A methionine flanked by a glycine and a proline sits on a loop of Peroxiredoxin-6, the target of this minibinder. The site around it takes in neighbouring loops, a short stretch of helix and the target's N-terminus.

Target sequence: MPGGLLLGDVAPNFEANTTVGRIRFHDFLGDSWGILFSHPRDFTPVCTTELGRAAKLAPEFAKRNVKLIALSIDSVEDHLAWSKDINAYNCEEPTEKLPFPIIDDRNRELAILLGMLDPAEKDEKGMPVTARVVFVFGPDKKLKLSILYPATTGRNFDEILRVVISLQLTAEKRVATPVDWKDGDSVMVLPTIPEEEAKKLFPKGVFTKELPSGKKYLRYTPQP

Starting binder: GSEEDEDEDWLNRWIRYIEENVEAARRKAERSGDEEDEEELEDWQAILRPLLQFRERRERRRRQ

In silico complex, binder last:
């Protein structure tokens, strides 16, 4: 259970040192969606593959007005040096540049505030490190989704992209995405929308699944 | 009942764990006088501060 940050909470407007200098979080986000994601330690194999994939997908996030920012307990100096390994992993020039900043949370202040510490994981000195957390914030600075993984489970950044697309779609249209939804699939009409209103909102059609209860809540429409 | 005792709790467990390590690091630095051991003590202390601050904020919210 993540401590400190629940769905709908406004993200704290913290300041942090990063690989691109000191930032204030709300200023960094601006009018964009934002993804803050933590990793346990620089210069480790799972973390390297994860940030490599995040870097490869950064253009997909950018074109959807989503800013990425990472966090660990390592120093800015370590982050910059480690970026060379991440870029080499991606078969890119091994520079210190990534398409997103990485926060230095050496004193665990942000990890504690945001509930990112992993109680099962410590560094070689016994000091706490961060879990694999993903926070998705909307343009209103509110938490829309969080994912919490243990250190031994690498995250699927294609899934992170999928859920952001769903969040953006459902924020703009009065729909919900069903189980196993992929971008382009049909979506669900919210059960609170009466049929006459639904016909106006969804001119491509509303298709109601017959159910044993006789209730007509299971309604689909082509993605708007 | 006993659920209140079991709800003692990730934050307090972290605080106790960090406090124990601060004390161990303090004793080590006092014995050695080594700059490296003093830096380690400072690192542990830096982690303890935000934990204690978070607990204080949580307690204020619970009173409201």
């Amino acid at each position: 259970m993540p401590g400190g940050l629940l769905l709908g909470d406004v993200a704290p407007n913290f300041e942090a040192n990063t690989t691109v200098g000191r930032i204030r979080f709300h200023d960094f986000l601006g009018d964009s969606w934002g993804i803050l994601f933590s990793h346990p330690r620089d210069f480790t194999p799972v973390c390297t593959t994860e940030l490599g994939r995040a870097a490869k997908l950064a253009p997909e996030f950018a074109k959807r007005n989503v800013k990425l920012i990472a966090l660990s307990i390592d120093s800015v100096e370590d982050h910059l040096a480690w970026s060379k390994d991440i870029n080499a992993y991606n078969c890119e020039e091994p520079t210190e540049k990534l398409p997103f900043p990485i926060i230095d949370d050496r004193n665990r202040e942000l990890a504690i505030l945001l509930g990112m510490l992993d109680p099962a994981e410590k560094d070689e000195k016994g000091m706490p490190v961060t879990a694999r957390v993903v926070f998705v914030f909307g343009p209103d600075k509110k938490l829309k989704l969080s994912i919490l993984y243990p250190a031994t489970t690498g995250r699927n950044f294609d899934e992170i992209l999928r859920v952001v697309i769903s969040l953006q779609l459902t924020a703009e249209k009065r729909v919900a995405t069903p189980v196993d939804w992929k971008d382009g699939d049909s979506v669900m009409v919210l059960p609170t929308i009466p049929e006459e209103e639904a016909k106006k909102l969804f001119p491509k059609g509303v298709f109601t699944k017959e159910l044993p209860s006789g209730k007509k809540y299971l309604r689909y429409t082509p993605q708007p | 009942g006993s659920e209140e005792d079991e709800d003692e709790d990730w934050l307090n467990r972290w605080i106790r764990y960090i406090e124990e390590n601060v004390e161990a690091a303090r004793r080590k630095a006092e014995r050695s006088g080594d700059e490296e051991d003093e830096e380690e003590l400072e690192d542990w202390q830096a982690i303890l501060r935000p934990l204690l601050q978070f607990r204080e904020r949580r307690e204020r919210r619970r009173r409201q």

At the start, W14, Y17 and I18 on the binder's first helix meet the target loop running from P119 to P128. The second helix reaches from that loop's methionine, M127, across to target I112 and L113.

All structures and binding changes here are computed predictions, not measurements. Each design applies its swaps to the current lead, the best binder so far.

## Design 1: E40->W

Q: Binder E40, on the second helix, only grazes target M127. What happens with a tryptophan there?

A: The result is a predicted loss. The binder has no reliable placement on the target, so contacts cannot explain why, though the large ring may be hard to accommodate.

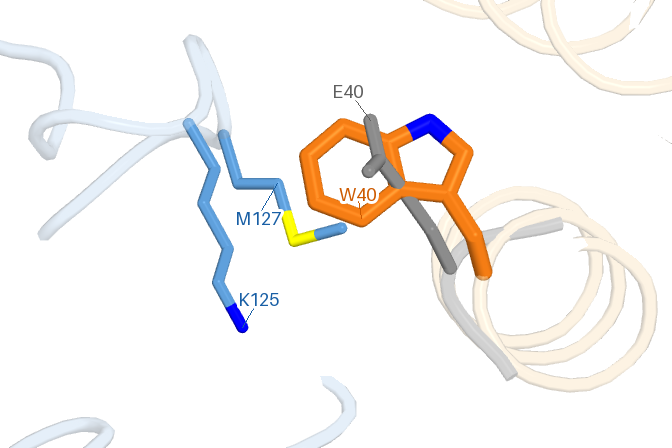
E40->W near target K125 and M127, with the old side chain in gray, the new one in orange and target residues in blue. Only one of the repeated predictions is pictured each time, with dashes for its possible hydrogen bonds; the text counts only contacts that most of the models share.

## Design 2: I18->L

Q: Binder I18, on the first helix, rests against target P128. Does switching to its isomer leucine matter?

A: Yes, this is expected to be a weaker binder. Its position on the target is uncertain, but the fit against proline may depend on where the side chain branches.

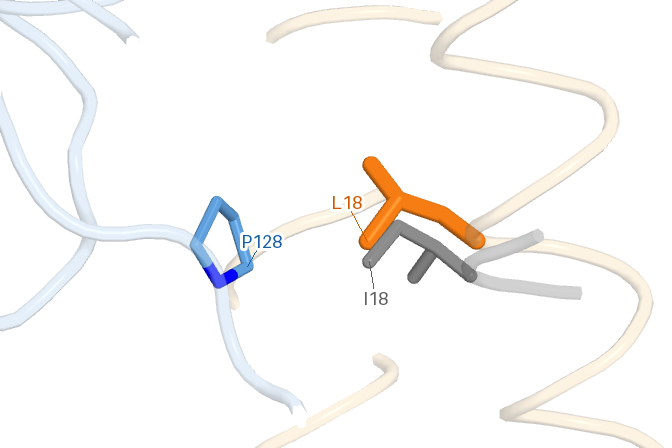
I18->L beside target P128.

## Design 3: Y17->E/L51->Y

Q: Binder Y17 lies against target K122 and hydrogen-bonds to the backbone of G126, while binder L51, on the second helix, touches target I112. What if they become glutamate and tyrosine?

A: A large predicted loss follows, with no dependable model of the complex. Either swap could be responsible, and the starting binder remains the current lead.

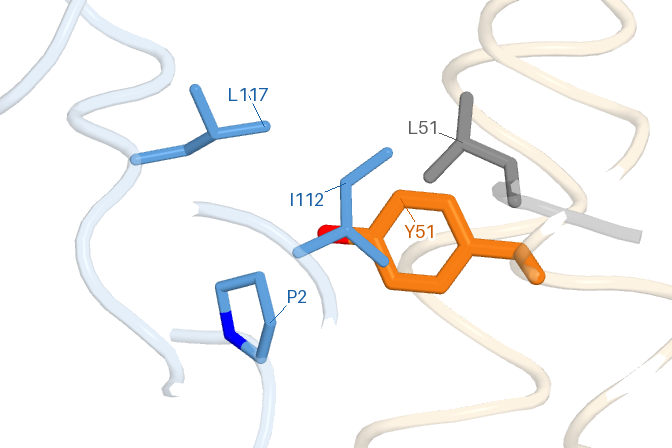
L51->Y with target P2, I112 and L117.

## Design 4: D43->Q

Q: On the second helix, binder D43 forms a salt bridge with target R106 and touches M127. How does neutral glutamine compare?

A: It brings a predicted gain and joins the current lead. Q43 gives up the salt bridge but stays against target M127, and binder F54 now reaches target P2. A longer, uncharged side chain may be a more comfortable neighbour for methionine.

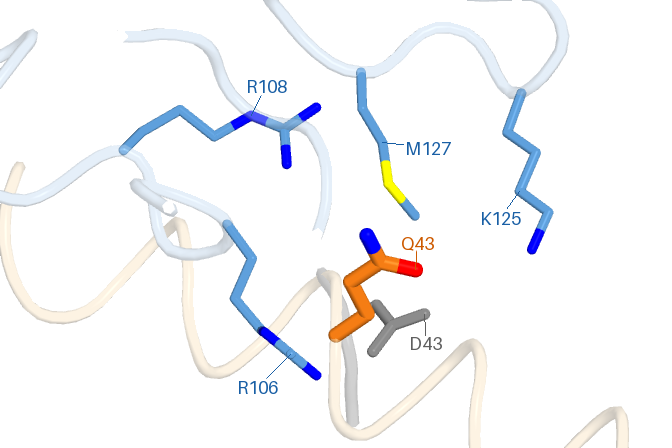
D43->Q among target R106, R108, K125 and M127.

## Design 5: W10->E

Q: Binder W10, on the first helix, leans on target M1. What does trading its ring for an acid do?

A: The design is expected to be a stronger binder, so E10 is carried forward. It still touches target M1, leaving no obvious explanation in the contacts. Glutamate may suit a partly exposed spot near the positively charged amino terminus.

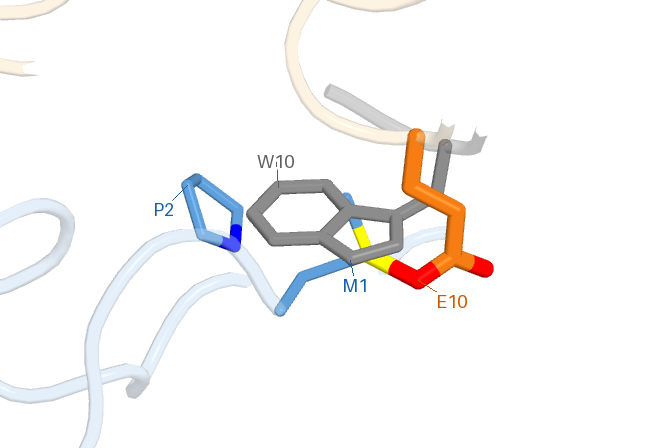
W10->E next to target M1 and P2.

## Design 6: L51->Y

Q: Binder L51 sits against I112 on the target's helix. How does tyrosine fare as the only swap?

A: The predicted loss is large. Y51 still meets target I112, so the trouble probably lies in fitting a bigger ring and a polar hydroxyl where leucine sat.

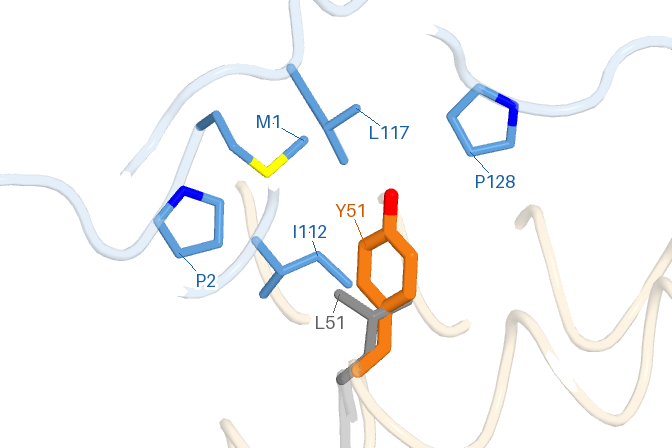
L51->Y with target M1, P2, I112, L117 and P128.

## Design 7: L11->A/Y17->H

Q: On the first helix, binder L11 touches target P2, and binder Y17 engages target K122 and G126. What comes of alanine and histidine in their places?

A: This is expected to be a much weaker binder. H17 keeps both of tyrosine's interactions, but A11 hardly reaches target P2. Binder F54 leaves target I112, while contacts appear with target P119, R106 and K125. Thinner packing at position 11 may shift the binder, although neither swap is isolated.

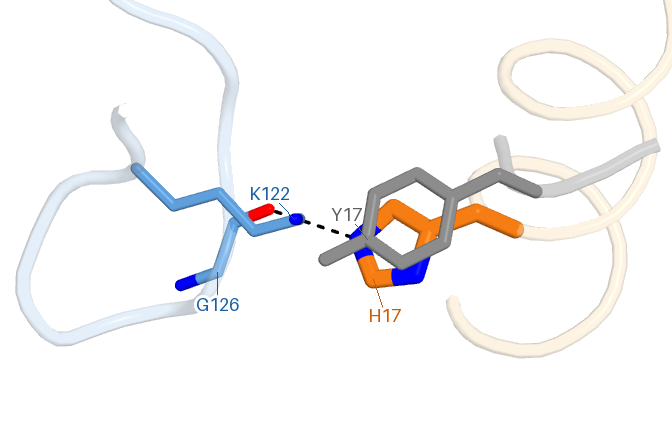
Y17->H beside target K122 and G126.

## Design 8: E10->F/L51->M

Q: Binder E10 contacts target M1, and binder L51 contacts target I112. How do phenylalanine and methionine, both hydrophobic, do there?

A: Together they give a large predicted loss. No trustworthy arrangement of the two proteins emerges, and the cost cannot be divided between the swaps.

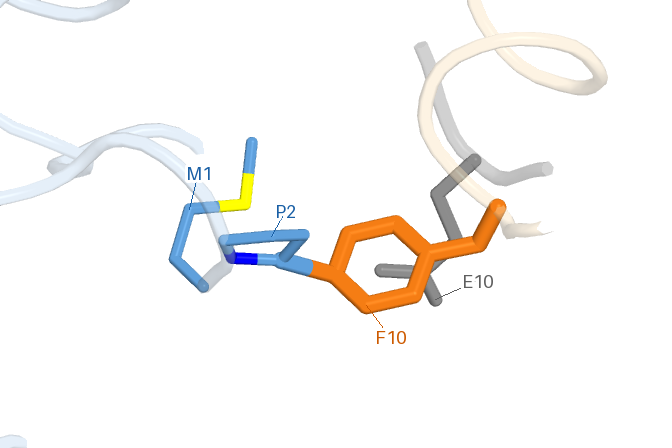
E10->F near target M1 and P2.

## Design 9: Y17->E

Q: Binder Y17 lies along target K122 and hydrogen-bonds to the G126 backbone. What does glutamate alone do beside that lysine?

A: It is expected to make a far weaker binder, whose placement is unclear. A possible charge pair apparently cannot replace a ring that covers the lysine's hydrocarbon stem and carries a hydrogen-bond donor.

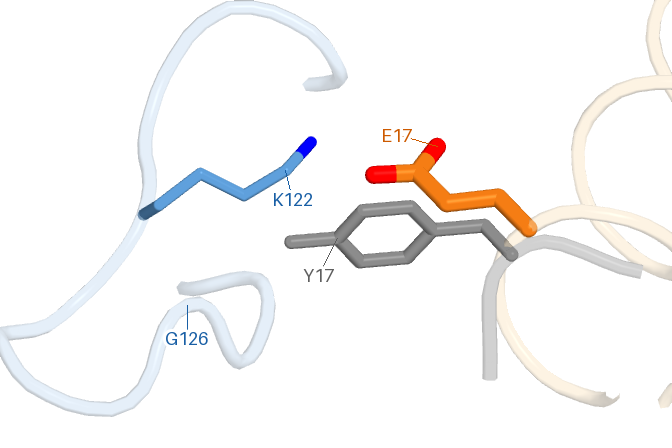
Y17->E with target K122 and G126.

## Design 10: E10->M/W14->V

Q: Binder E10 touches target M1, and one turn along, W14 spans target M1, P2, L117, P119, K122 and P128. What if they become methionine and valine?

A: The pair produces a large predicted loss and no convincing docked structure. Valine cannot cover the surface that tryptophan does, which is a plausible cause, but M10 may contribute too.

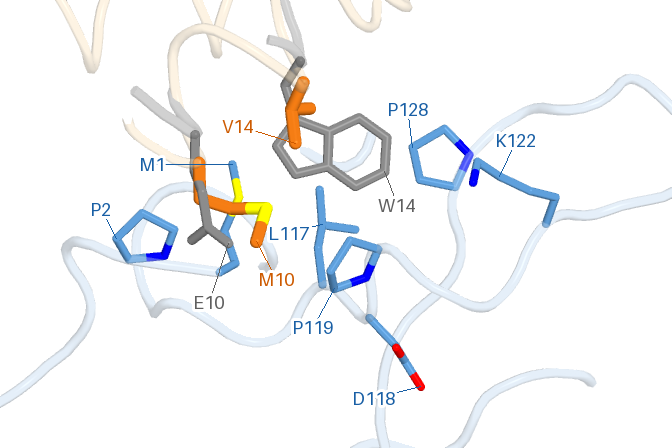
E10->M/W14->V with target M1, P2, L117, D118, P119, K122 and P128.

## Design 11: E10->P

Q: Binder E10 meets target M1 from early in the first helix. What is the effect of proline?

A: A weaker binder is expected. P10 only brushes target M1, although binder L51 picks up target P2. Proline removes both reach and charge, and it may also disturb the helix.

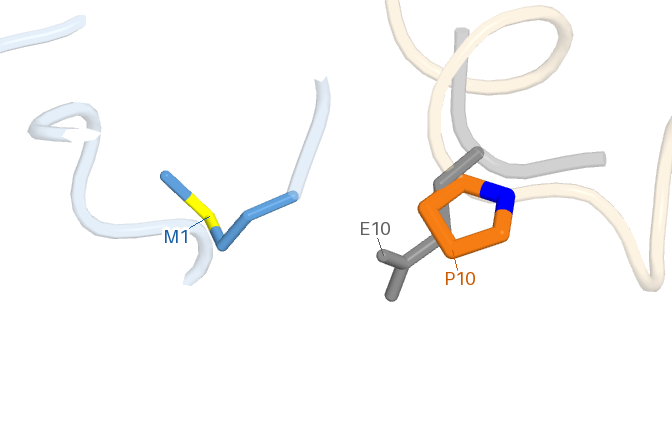
E10->P beside target M1.

## Design 12: L51->Y/F54->R

Q: Binder L51 touches target I112, and F54, a turn further along the second helix, touches target P2, G3 and I112. How do tyrosine and arginine compare?

A: They bring a large predicted loss, with the binding geometry unresolved. Since L51->Y is already costly alone, this says little about arginine at position 54.

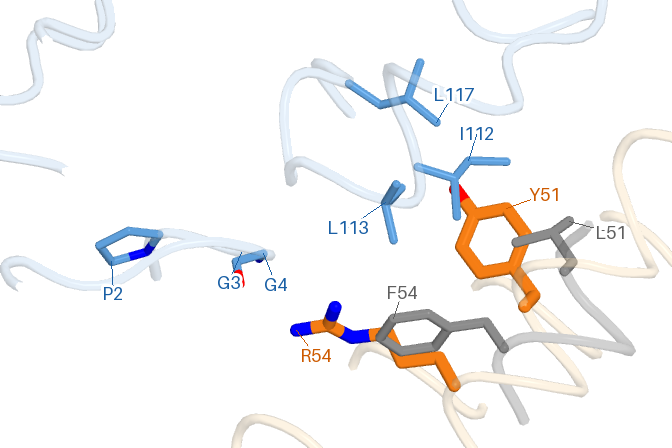
L51->Y/F54->R with target P2, G3, G4, I112, L113 and L117.

## Design 13: P50->A

Q: Binder P50 sits within the second helix, against target E109 and I112. What changes with alanine?

A: This is expected to be a stronger binder, and it becomes the current lead. A50 keeps both contacts, binder F54 adds target M1 and G4, and binder I18 slips off target P128. Alanine restores the backbone NH that proline lacks, which probably lets the helix sit more regularly.

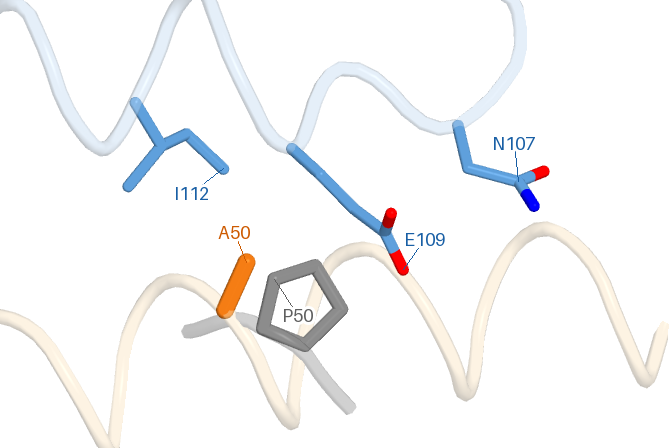
P50->A near target N107, E109 and I112.

## Design 14: E40->V/F54->I

Q: Binder E40 skims target K125 and M127, while binder F54 covers target M1 through G4 and I112. What do the branched hydrophobics valine and isoleucine do?

A: The outcome is a predicted loss. V40 settles against target K125, but I54 retains only target G3. Among other shifts, binder E10 gains a hydrogen bond to the target M1 backbone, while binder W14 and I47 lose target K122 and P128 respectively. Reduced packing may be the cost, though either swap could drive it.

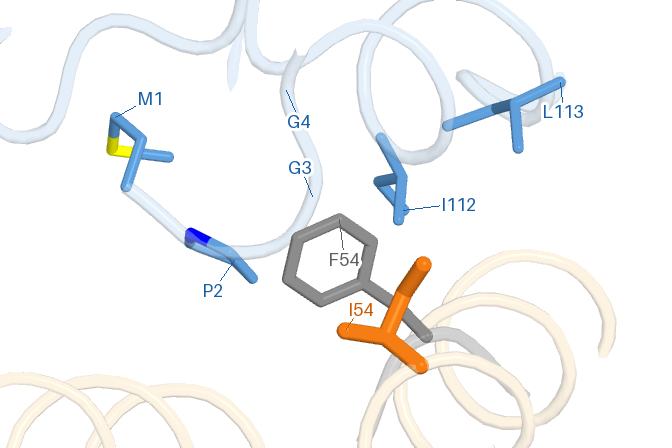
F54->I with target M1, P2, G3, G4, I112 and L113.

## Design 15: E40->D/F54->K

Q: Again binder E40 is just within reach of target K125 and M127, and binder F54 lies against the target's N-terminus and I112. What about aspartate and lysine?

A: A predicted gain puts both swaps into the current lead. D40 forms a salt bridge with target K125. K54 rests on target G3 and I112 and hydrogen-bonds to both backbones. Binder W14 and I18 also regain target L117 and P128 respectively. The new polar links plausibly anchor the helix at both ends of the site, but neither swap can claim the credit alone.

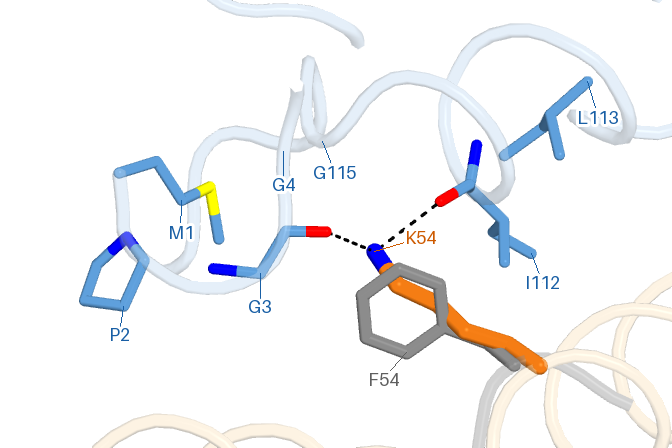
F54->K with target M1, P2, G3, G4, I112, L113 and G115.

## Design 16: Q53->L

Q: Binder Q53, on the second helix, has no consistent contact with the target. Does leucine make a difference?

A: Predicted binding is essentially unchanged, and the current lead keeps Q53. Leucine finds no lasting partner either, presumably because this position faces away from the site.

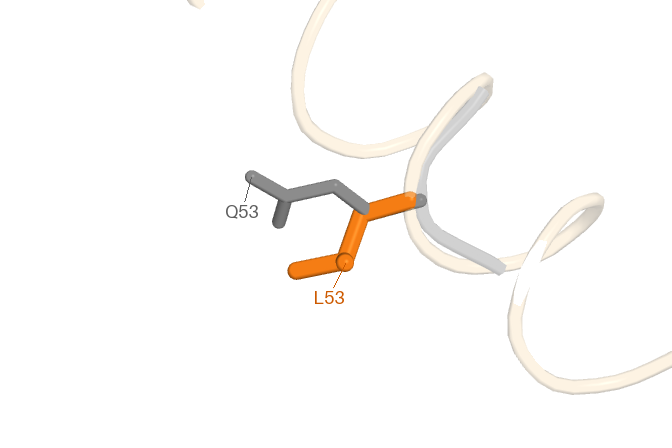
Q53->L, with no target residue close enough to draw.

## Design 17: L51->Y

Q: Binder L51 still touches target I112, now with A50 and K54 as its neighbours. How does tyrosine do in this setting?

A: It is expected to be a weaker binder, though the drop is smaller than in design 6. Y51 holds on to target I112, but binder W14 loses target L117, and binder I18 and I47 both lose target P128. The larger ring may be wedging the binder away from the loop.

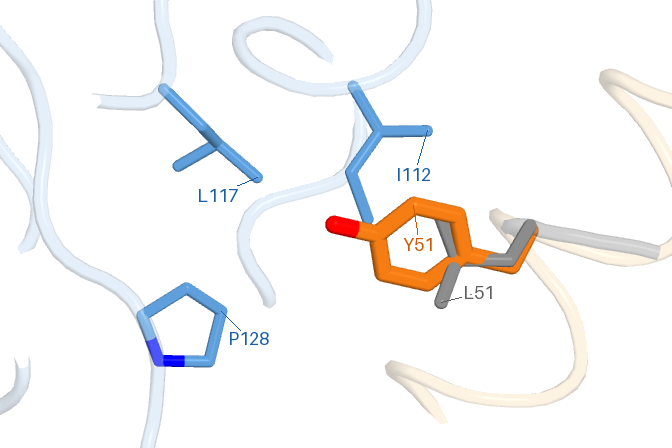
L51->Y among target I112, L117 and P128.

## What this target wants

The best binder overall is design 15, which carries W10->E/E40->D/D43->Q/P50->A/F54->K. It is expected to be a much stronger binder than the start, and its interface is modelled with confidence.

Final binder: GSEEDEDEDELNRWIRYIEENVEAARRKAERSGDEEDEEDLEQWQAILRALLQKRERRERRRRQ

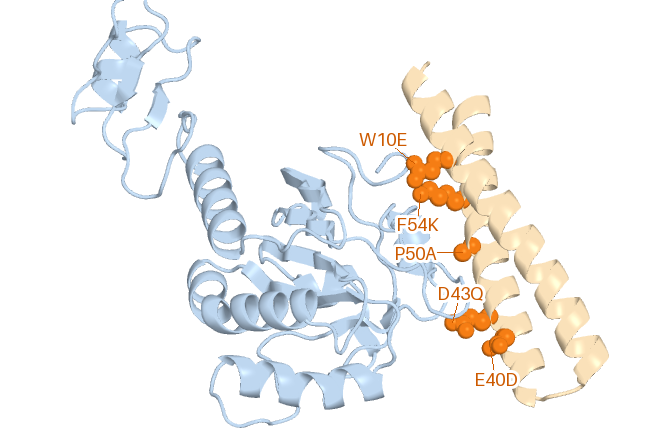
The whole final complex, with the target in pale blue, the binder in pale orange and side chains that differ from the start as orange spheres.

The predictions favor aromatic and branched hydrophobic side chains against the target loop from L117 to P128. Binder W14 spreads across that loop, Y17 pairs packing on target K122 with a hydrogen bond to the G126 backbone, and binder I18 fits target P128. Binder W44 and I47 cover target M127, although no swap tests them. Facing target I112, the preference is for helix-friendly alanine at binder position 50 and leucine at 51.

Around this core, the predictions favor polar binder residues. Glutamate suits position 10, by the target's N-terminus. Glutamine suits 43, where in the final complex it touches target M127 and hydrogen-bonds to the R106 backbone. Aspartate at 40 and lysine at 54 are favored as a pair, one meeting target K125 and the other the backbones of target G3 and I112.

The single swaps to avoid, by these predictions, are above all tyrosine at 51 and glutamate at 17, followed by tryptophan at 40, leucine at 18 and proline at 10. Shrinking binder L11 or W14 also looks risky, though that evidence comes only from paired swaps.